Interviewer: The target is a DUF2344 domain-containing protein from an Omnitrophica bacterium, and the binder is a nanobody, numbered sequentially along its chain.

Target: MQKLIVRYSKTGLMIYISQLDLLRVFQRALRRAQLPFVLTKGFNPHPKISFKRALKLGVESYDEEATFYLETPMEPELFRQKIQAQLPEGIKILSVKSEFL

Starting binder: QVQLVESGGGPVEAGGSLRLSCAASGRTDDTFAMAWFRQAPGKEREFLSVLLWSSGATSIADSVKGRFTMSRDPAKITVYLQMNGLKPEDTAVYYCAAILFEDLGNLYDPADYSDWGQGTQVTVSS

Modelled complex:
């Protein structure tokens, strides 16, 4: 299992995205990029993603952080490239760091 | 798939107002955003406005900012385009479109929208 600490920016129309929709955007991106994501437990499993803090709505942000979890280790730059290709304009991955590999 | 039905178009005199409606049905639970576009004769479809469904936040094209306003009624799964100060150059077919999370792309590009209404004609006379 690999933890990836991902920093990203949120600009343009995406400054108004809800917390739930942002989660769904990232989960969709993981599925579309065919990344080996870890699933949550429970009746409705989803790709596991943790956010460092609550969204700051209505302003551009360049210091957002989320943690992604992969079943199989992946090179951080490859992860960045693959997930970025599936994200809408206004969400840009700035850096990816592996915490356990 | 989302089914979209526009209404509220028609003839109007310059300086007048119209309110367009777009009712959505079908697979509406996966809707990320809804948008308005227009197409004048011989022109490409032009982005007018987009609304993020869950928050209700909107973005309006600069060319119509201050005159057009987009809104929603979540109880009816309906979006509106309020058009004020209409000009003859606003004459076009107005289209409602939706984008689902599964098909999410560039919200300003008509090529990235998969679900469209049939359009409603707006004709502004001088």
């Amino acid at each position: 299992m690999q933890k990836l600490i991902v920093r990203y920016s949120k600009t343009g129309l995406m400054i108004y995205i809800s917390q739930l929709d942002l989660l769904r955007v990232f989960q969709r991106a993981l599925r579309r990029a065919q990344l080996p994501f870890v699933l949550t437990k429970g009746f409705n499993p989803h790709p596991k993603i943790s956010f460092k803090r609550a969204l700051k709505l209505g302003v551009e942000s360049y210091d957002e952080e989320a943690t992604f979890y992969l079943e199989t280790p992946m090179e951080p730059e490859l992860f960045r490239q693959k997930i970025q290709a599936q994200l809408p304009e206004g969400i840009k991955i700035l850096s990816v760091k592996s915490e356990f590999l | 798939q989302v089914q979209l039905v526009e209404s509220g178009g028609g003839p109007v005199e310059a300086g007048g107002s119209l309110r367009l409606s777009c009712a959505a049905s079908g697979r509406t639970d996966d809707t990320f955003a809804m948008a308005w576009f227009r197409q004048a004769p011989g022109k490409e479809r032009e982005f007018l406005s987009v609304l993020l469904w869950s928050s209700g936040a909107t973005s309006i094209a600069d060319s119509v900012k201050g005159r057009f306003t987009m809104s929603r009624d979540p109880a009816k799964i309906t979006v509106y385009l309020q058009m004020n100060g209409l000009k003859p150059e606003d004459t076009a077919v107005y289209y409602c479109a939706a984008i689902l999370f599964e098909d999410l792309g560039n919200l300003y590009d008509p090529a990235d929208y998969s679900d469209w209404g049939q359009g409603t004609q707006v004709t502004v006379s001088s």

Designer: All structures and binding outcomes here are computational estimates, and none has been measured.

Interviewer: Suppose the binder carries Ser55→Ala and Thr58→Phe in CDR2. Does it become a poorer binder?

Designer: No, it is predicted to be a better one, and it becomes the template, our best design so far. Position 55 gives up a hydrogen bond to the backbone of the target's Tyr16, while Phe58, like the threonine, only grazes the target's Leu13. The binder's Ser59 now rests against Leu13, which may help, but the two changes can't be judged separately here.

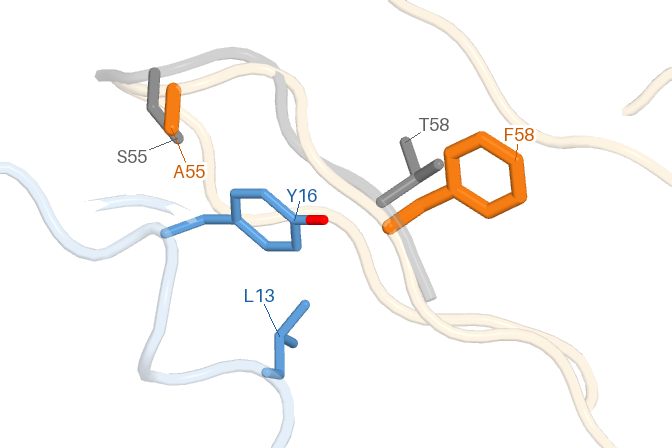
Ser55→Ala and Thr58→Phe near the target's Leu13 and Tyr16, with old side chains gray, new ones orange and target residues blue. Dashes in these pictures mark polar contacts in a single prediction; the text goes by what most predictions agree on, which may be fewer bonds.

Interviewer: Would a Ser54→Gly variant bind less well than the template?

Designer: Yes, far less well, by prediction. Ser54, in CDR2, hydrogen-bonds to the target's Asp21, and glycine has no hydroxyl to offer. The variant finds no reliable binding position, so I can't be sure that this bond is the cause.

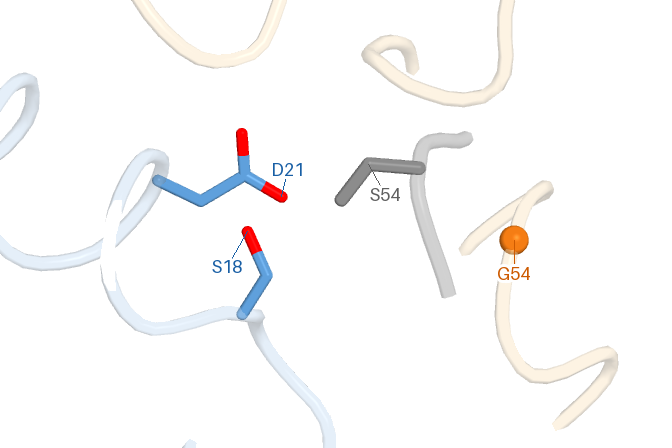
Ser54→Gly beside the target's Ser18 and Asp21.

Interviewer: True or false: Asp29→Glu in CDR1 with Leu52→Tyr in CDR2 favors binding.

Designer: False; the pair is predicted to disfavor it strongly. Asp29 bonds through its backbone to the target's Arg24, and Leu52 nestles against the target's Leu13 and Tyr16. A bulky tyrosine may not fit there, but with no dependable model of the complex, either change could be responsible.

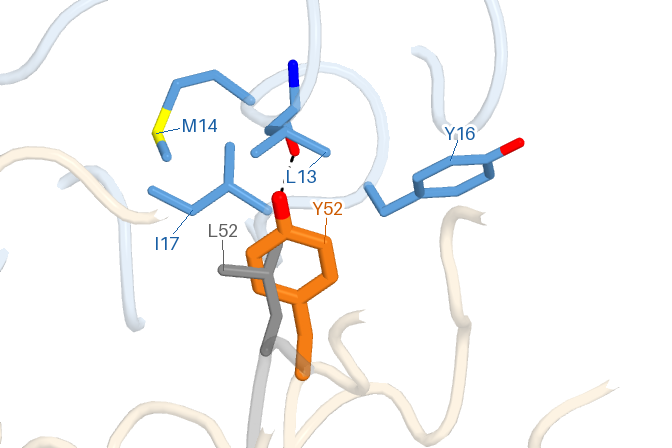
Leu52→Tyr among the target's Leu13, Met14, Tyr16 and Ile17.

Interviewer: Any binding benefit from Ser59→Trp?

Designer: None; it is a large predicted liability. Tryptophan reaches the target's Tyr16 as well as Leu13, and the binder's Leu107 and Tyr108 also meet Leu13. But Leu52 loses its hold on Leu13, so the big ring may be displacing a better arrangement.

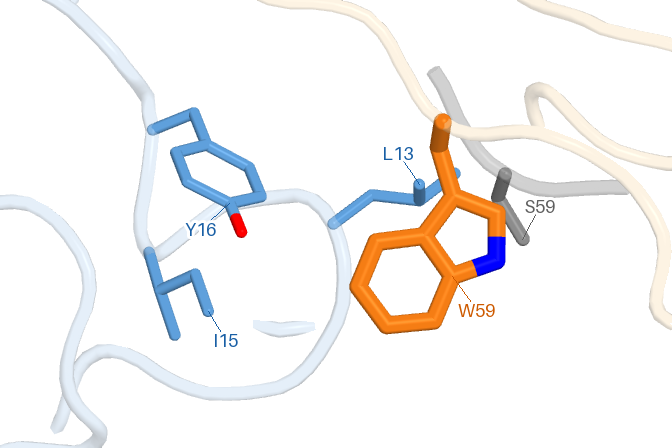
Ser59→Trp near the target's Leu13, Ile15 and Tyr16.

Interviewer: How do Asp30→Ile in CDR1 and Leu104→Tyr in CDR3 affect affinity?

Designer: Predicted affinity falls sharply. Isoleucine can't keep Asp30's salt bridge to the target's Arg24. Leu104 lies against the target's Val25, Arg28 and Pro88, with a backbone hydrogen bond to Arg28. Tyrosine loses that bond, though it adds Leu87 to the packing and bonds to the backbones of Val25 and Gln86. The extra contacts apparently don't make up for what the pair costs.

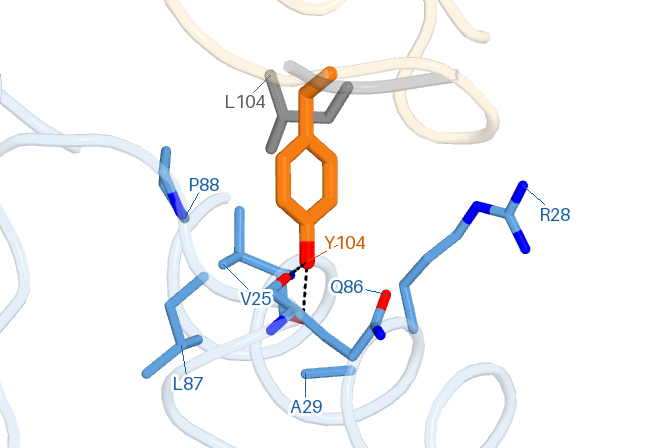
Leu104→Tyr with the target's Val25, Arg28, Gln86, Leu87 and Pro88.

Interviewer: Suppose Phe58→Thr restores the original residue. Is that a poorer binder?

Designer: Yes, a poorer one in the prediction. This isolates position 58 and suggests that phenylalanine contributed to the earlier gain. Both residues only brush the target's Leu13, so the contacts don't explain why.

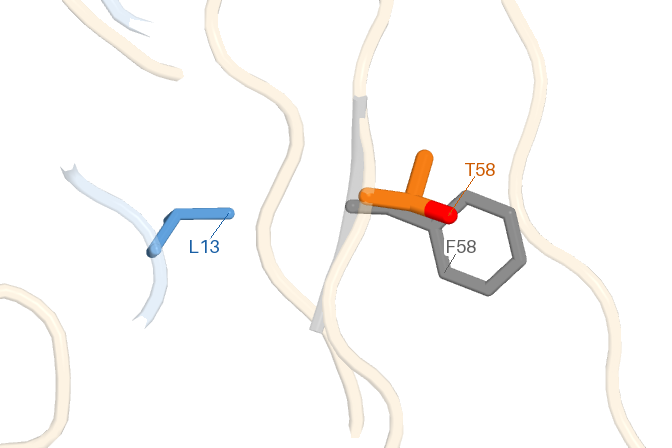
Phe58→Thr near the target's Leu13.

Interviewer: Would Leu104→Tyr alone bind less well?

Designer: Yes, it is expected to bind much less well, with no trustworthy placement on the target. So tyrosine is harmful even with Asp30 present. I infer that the patch formed by the target's Val25, Arg28 and Pro88 suits a compact aliphatic side chain better than a long ring with a polar tip.

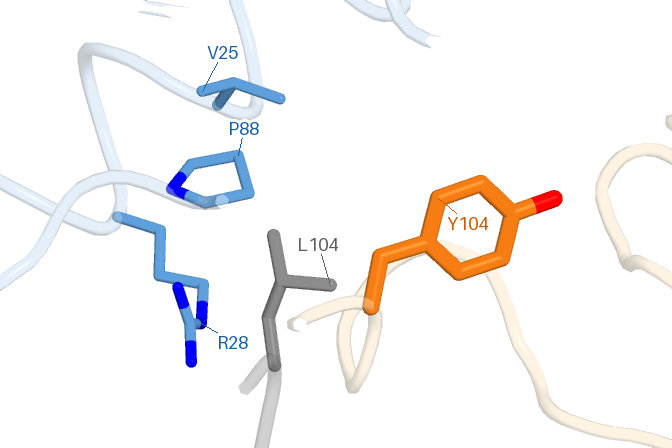
Leu104→Tyr beside the target's Val25, Arg28 and Pro88.

Interviewer: True or false: Phe58→Thr with Phe101→Val in CDR3 favors binding.

Designer: False; computed binding is far worse, and the complex is left uncertain. Phe101 spreads across the target's Asp21, Arg24 and Val25, and its backbone bonds to Arg28. Valine probably can't cover that stretch of helix, although Thr58 carries its own penalty.

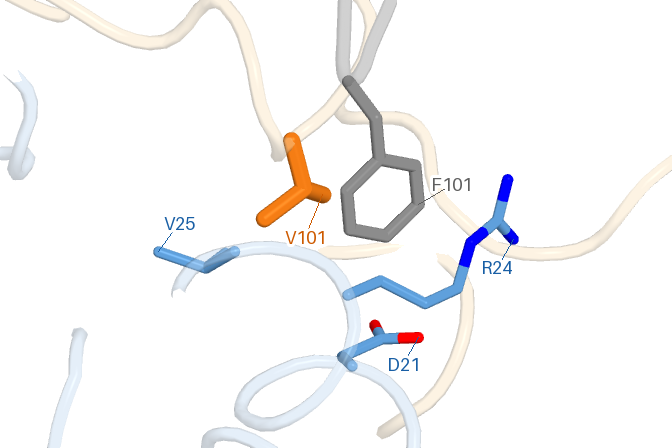
Phe101→Val, laid onto the earlier design's pose, with the target's Asp21, Arg24 and Val25.

Interviewer: Any benefit from Thr31→Ile in CDR1 together with Phe101→Pro?

Designer: No, a severe predicted loss. Neither residue at 31 makes lasting contact with the target. Proline keeps only the contact with the target's Arg24, and the backbone bond to Arg28 disappears. The binder's Phe32 picks up Asp21, but Leu104 comes away from Pro88. Losing the phenyl ring seems the likelier cause.

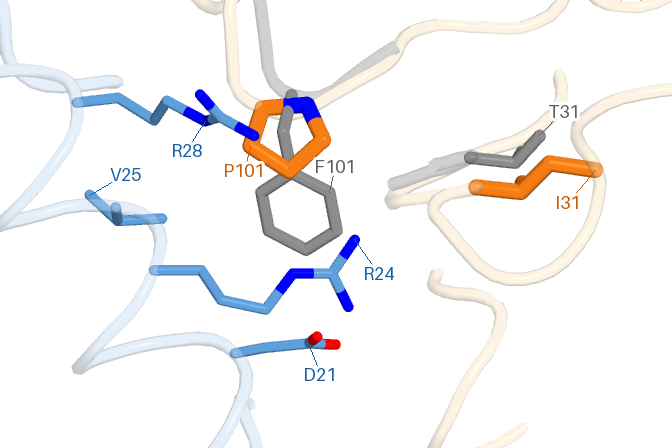
Phe101→Pro and Thr31→Ile, with the target's Asp21, Arg24, Val25 and Arg28.

Interviewer: What does Phe32→Met do to affinity?

Designer: It lowers predicted affinity greatly, and no convincing complex emerges. Phe32, in CDR1, sits against the target's Met14, Ile17 and Val25. Methionine is also hydrophobic, so this patch probably needs the breadth and rigidity of a ring.

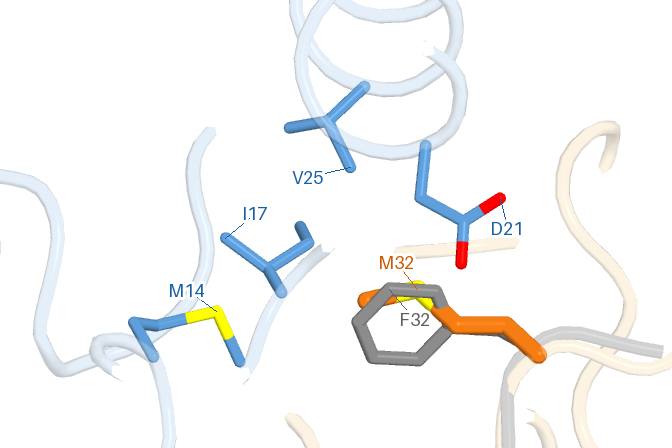
Phe32→Met among the target's Met14, Ile17, Asp21 and Val25.

Interviewer: Suppose CDR3 carries Asp109→Ser. Does binding suffer?

Designer: No, predicted binding improves, and this variant becomes the template. Neither residue has a stable contact with the target. Removing the charge could influence the loop's shape, but the contacts offer no explanation.

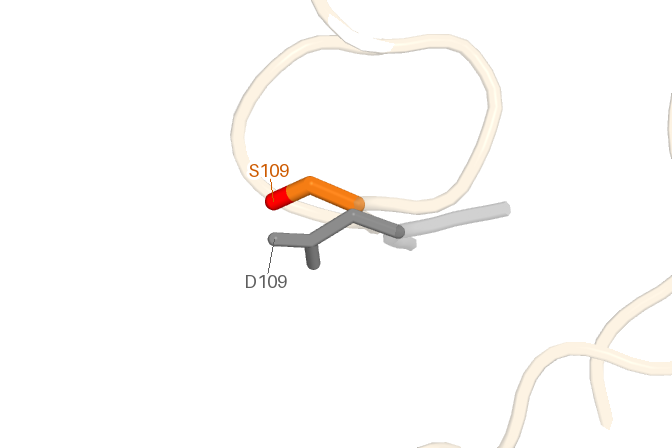
Asp109→Ser, with no target residue close enough to be drawn.

Interviewer: Would a variant with Phe58→Tyr and Ser59→Thr bind less well?

Designer: No, it is predicted to bind about as well, and the template stays. Tyr58 skims the target's Leu13 as phenylalanine does, while Thr59 touches it more lightly than serine. Both changes are conservative and seem tolerated together.

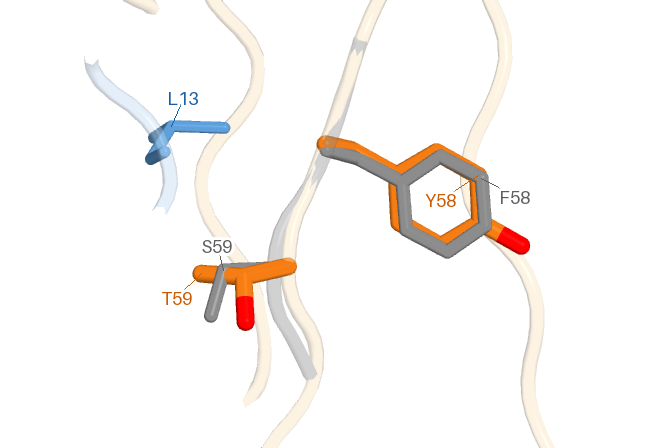
Ser59→Thr and Phe58→Tyr near the target's Leu13.

Interviewer: True or false: Asp30→Gly with Phe101→Ile favors binding.

Designer: False; the prediction is far worse. The salt bridge to the target's Arg24 goes, and Ile101 retains only the contact with Asp21. The binder's Ser54 also loses its bond to Asp21, and Ser59 leaves Leu13. The disruption spreads into CDR2, and I can't divide it between the two changes.

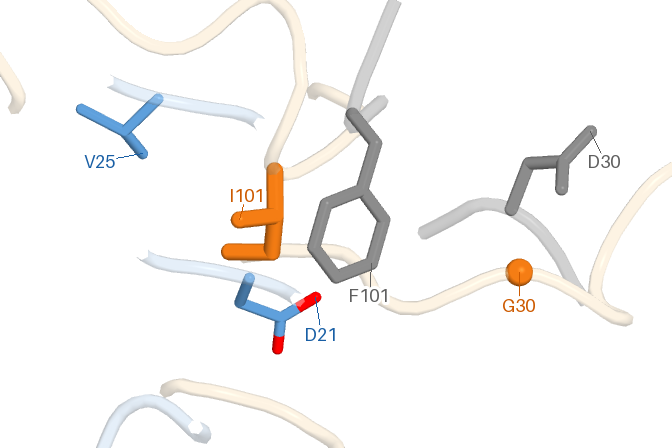
Phe101→Ile and Asp30→Gly, with the old binder laid onto the new pose, near the target's Asp21 and Val25.

Interviewer: Any benefit from Thr31→Ile paired with Ala57→Gly in CDR2?

Designer: Yes, a predicted benefit, making this the new template. Ile31 still stays clear of the target. Ala57 leans on the target's Tyr16, whereas glycine only grazes Tyr16 and Leu13. The binder's Ala55 and Ser59 also lose their packing on Tyr16 and Leu13, respectively. Glycine might let the loop relax, but the contacts don't account for the gain, and either change could supply it.

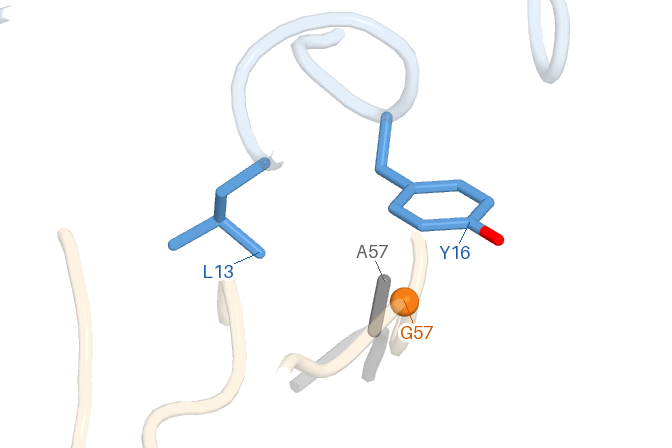
Ala57→Gly near the target's Leu13 and Tyr16.

Interviewer: How does affinity respond to Val50→Met and Gly57→Arg in CDR2?

Designer: It drops steeply in the prediction. Met50 presses on the target's Leu13, which valine hardly reaches. Arg57 lies against and hydrogen-bonds to the target's Tyr16, and Ala55 regains that residue too. Yet the binder's Leu52 loses the target's Ile17, so the added bulk may push the loop out of its preferred position.

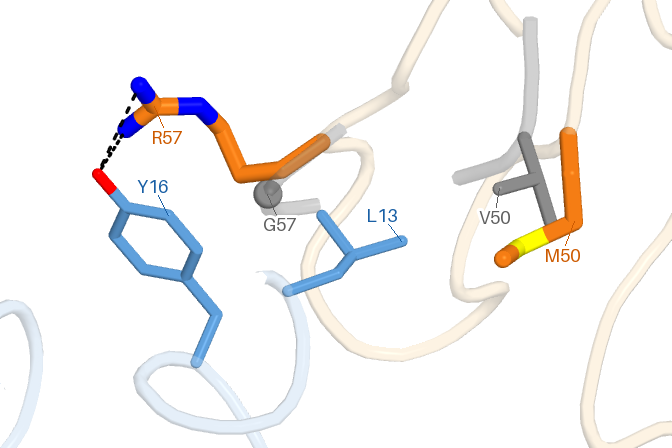
Gly57→Arg and Val50→Met beside the target's Leu13 and Tyr16.

Interviewer: Suppose Ser54→Gly goes into this template. Is it a poorer binder?

Designer: No, it is predicted to be about as good, and the template keeps its serine. Glycine gives up hydrogen bonds to the target's Ser18 and Asp21, and the binder's Leu104 loses its packing on Arg28. The same change was very costly earlier, so those serine bonds can't be essential in every setting. The intervening changes at 31, 57 and 109 may make the binder more tolerant.

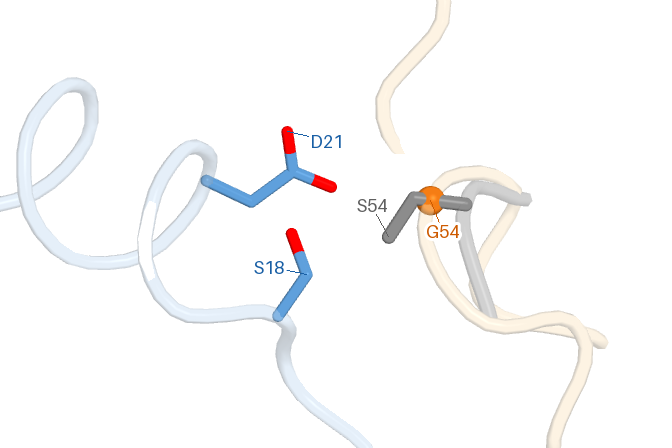
Ser54→Gly near the target's Ser18 and Asp21.

Interviewer: Which design is best overall?

Designer: The one carrying Thr31→Ile, Ser55→Ala, Ala57→Gly, Thr58→Phe and Asp109→Ser. It is predicted to bind far better than the starting nanobody, with a confidently modelled interface.

Its sequence is: QVQLVESGGGPVEAGGSLRLSCAASGRTDDIFAMAWFRQAPGKEREFLSVLLWSAGGFSIADSVKGRFTMSRDPAKITVYLQMNGLKPEDTAVYYCAAILFEDLGNLYSPADYSDWGQGTQVTVSS

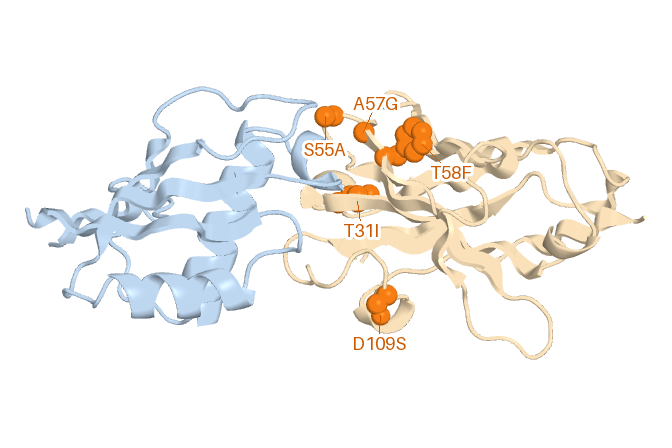
The final complex, with the target pale blue, the binder pale orange and side chains that differ from the start as orange spheres.

Interviewer: What does this target want from a binder?

Designer: The predictions favor a close-fitting hydrophobic core: Phe32 on the target's Met14, Ile17 and Val25; Leu52 on Leu13, Met14, Tyr16 and Ile17; Phe101 on Asp21, Arg24 and Val25; and Leu104 on Val25, Arg28 and Pro88. Backbone bonds run from the binder's 101 and 104 to Arg28, and from Asp29 to Arg24. They also favor keeping acidic Asp30 opposite Arg24, though changes at 30, 52 and 101 only come in pairs. Ser54 bonds to Ser18 and Asp21, but its importance depends on the background.

The predicted gains come from the margins, with an aromatic residue at 58, serine at 109, and the combination of Ile31 and Gly57. The predictions argue against replacing either core phenylalanine, putting tyrosine at 104, or crowding the target's Leu13 and Tyr16 with large side chains, even when these add contacts.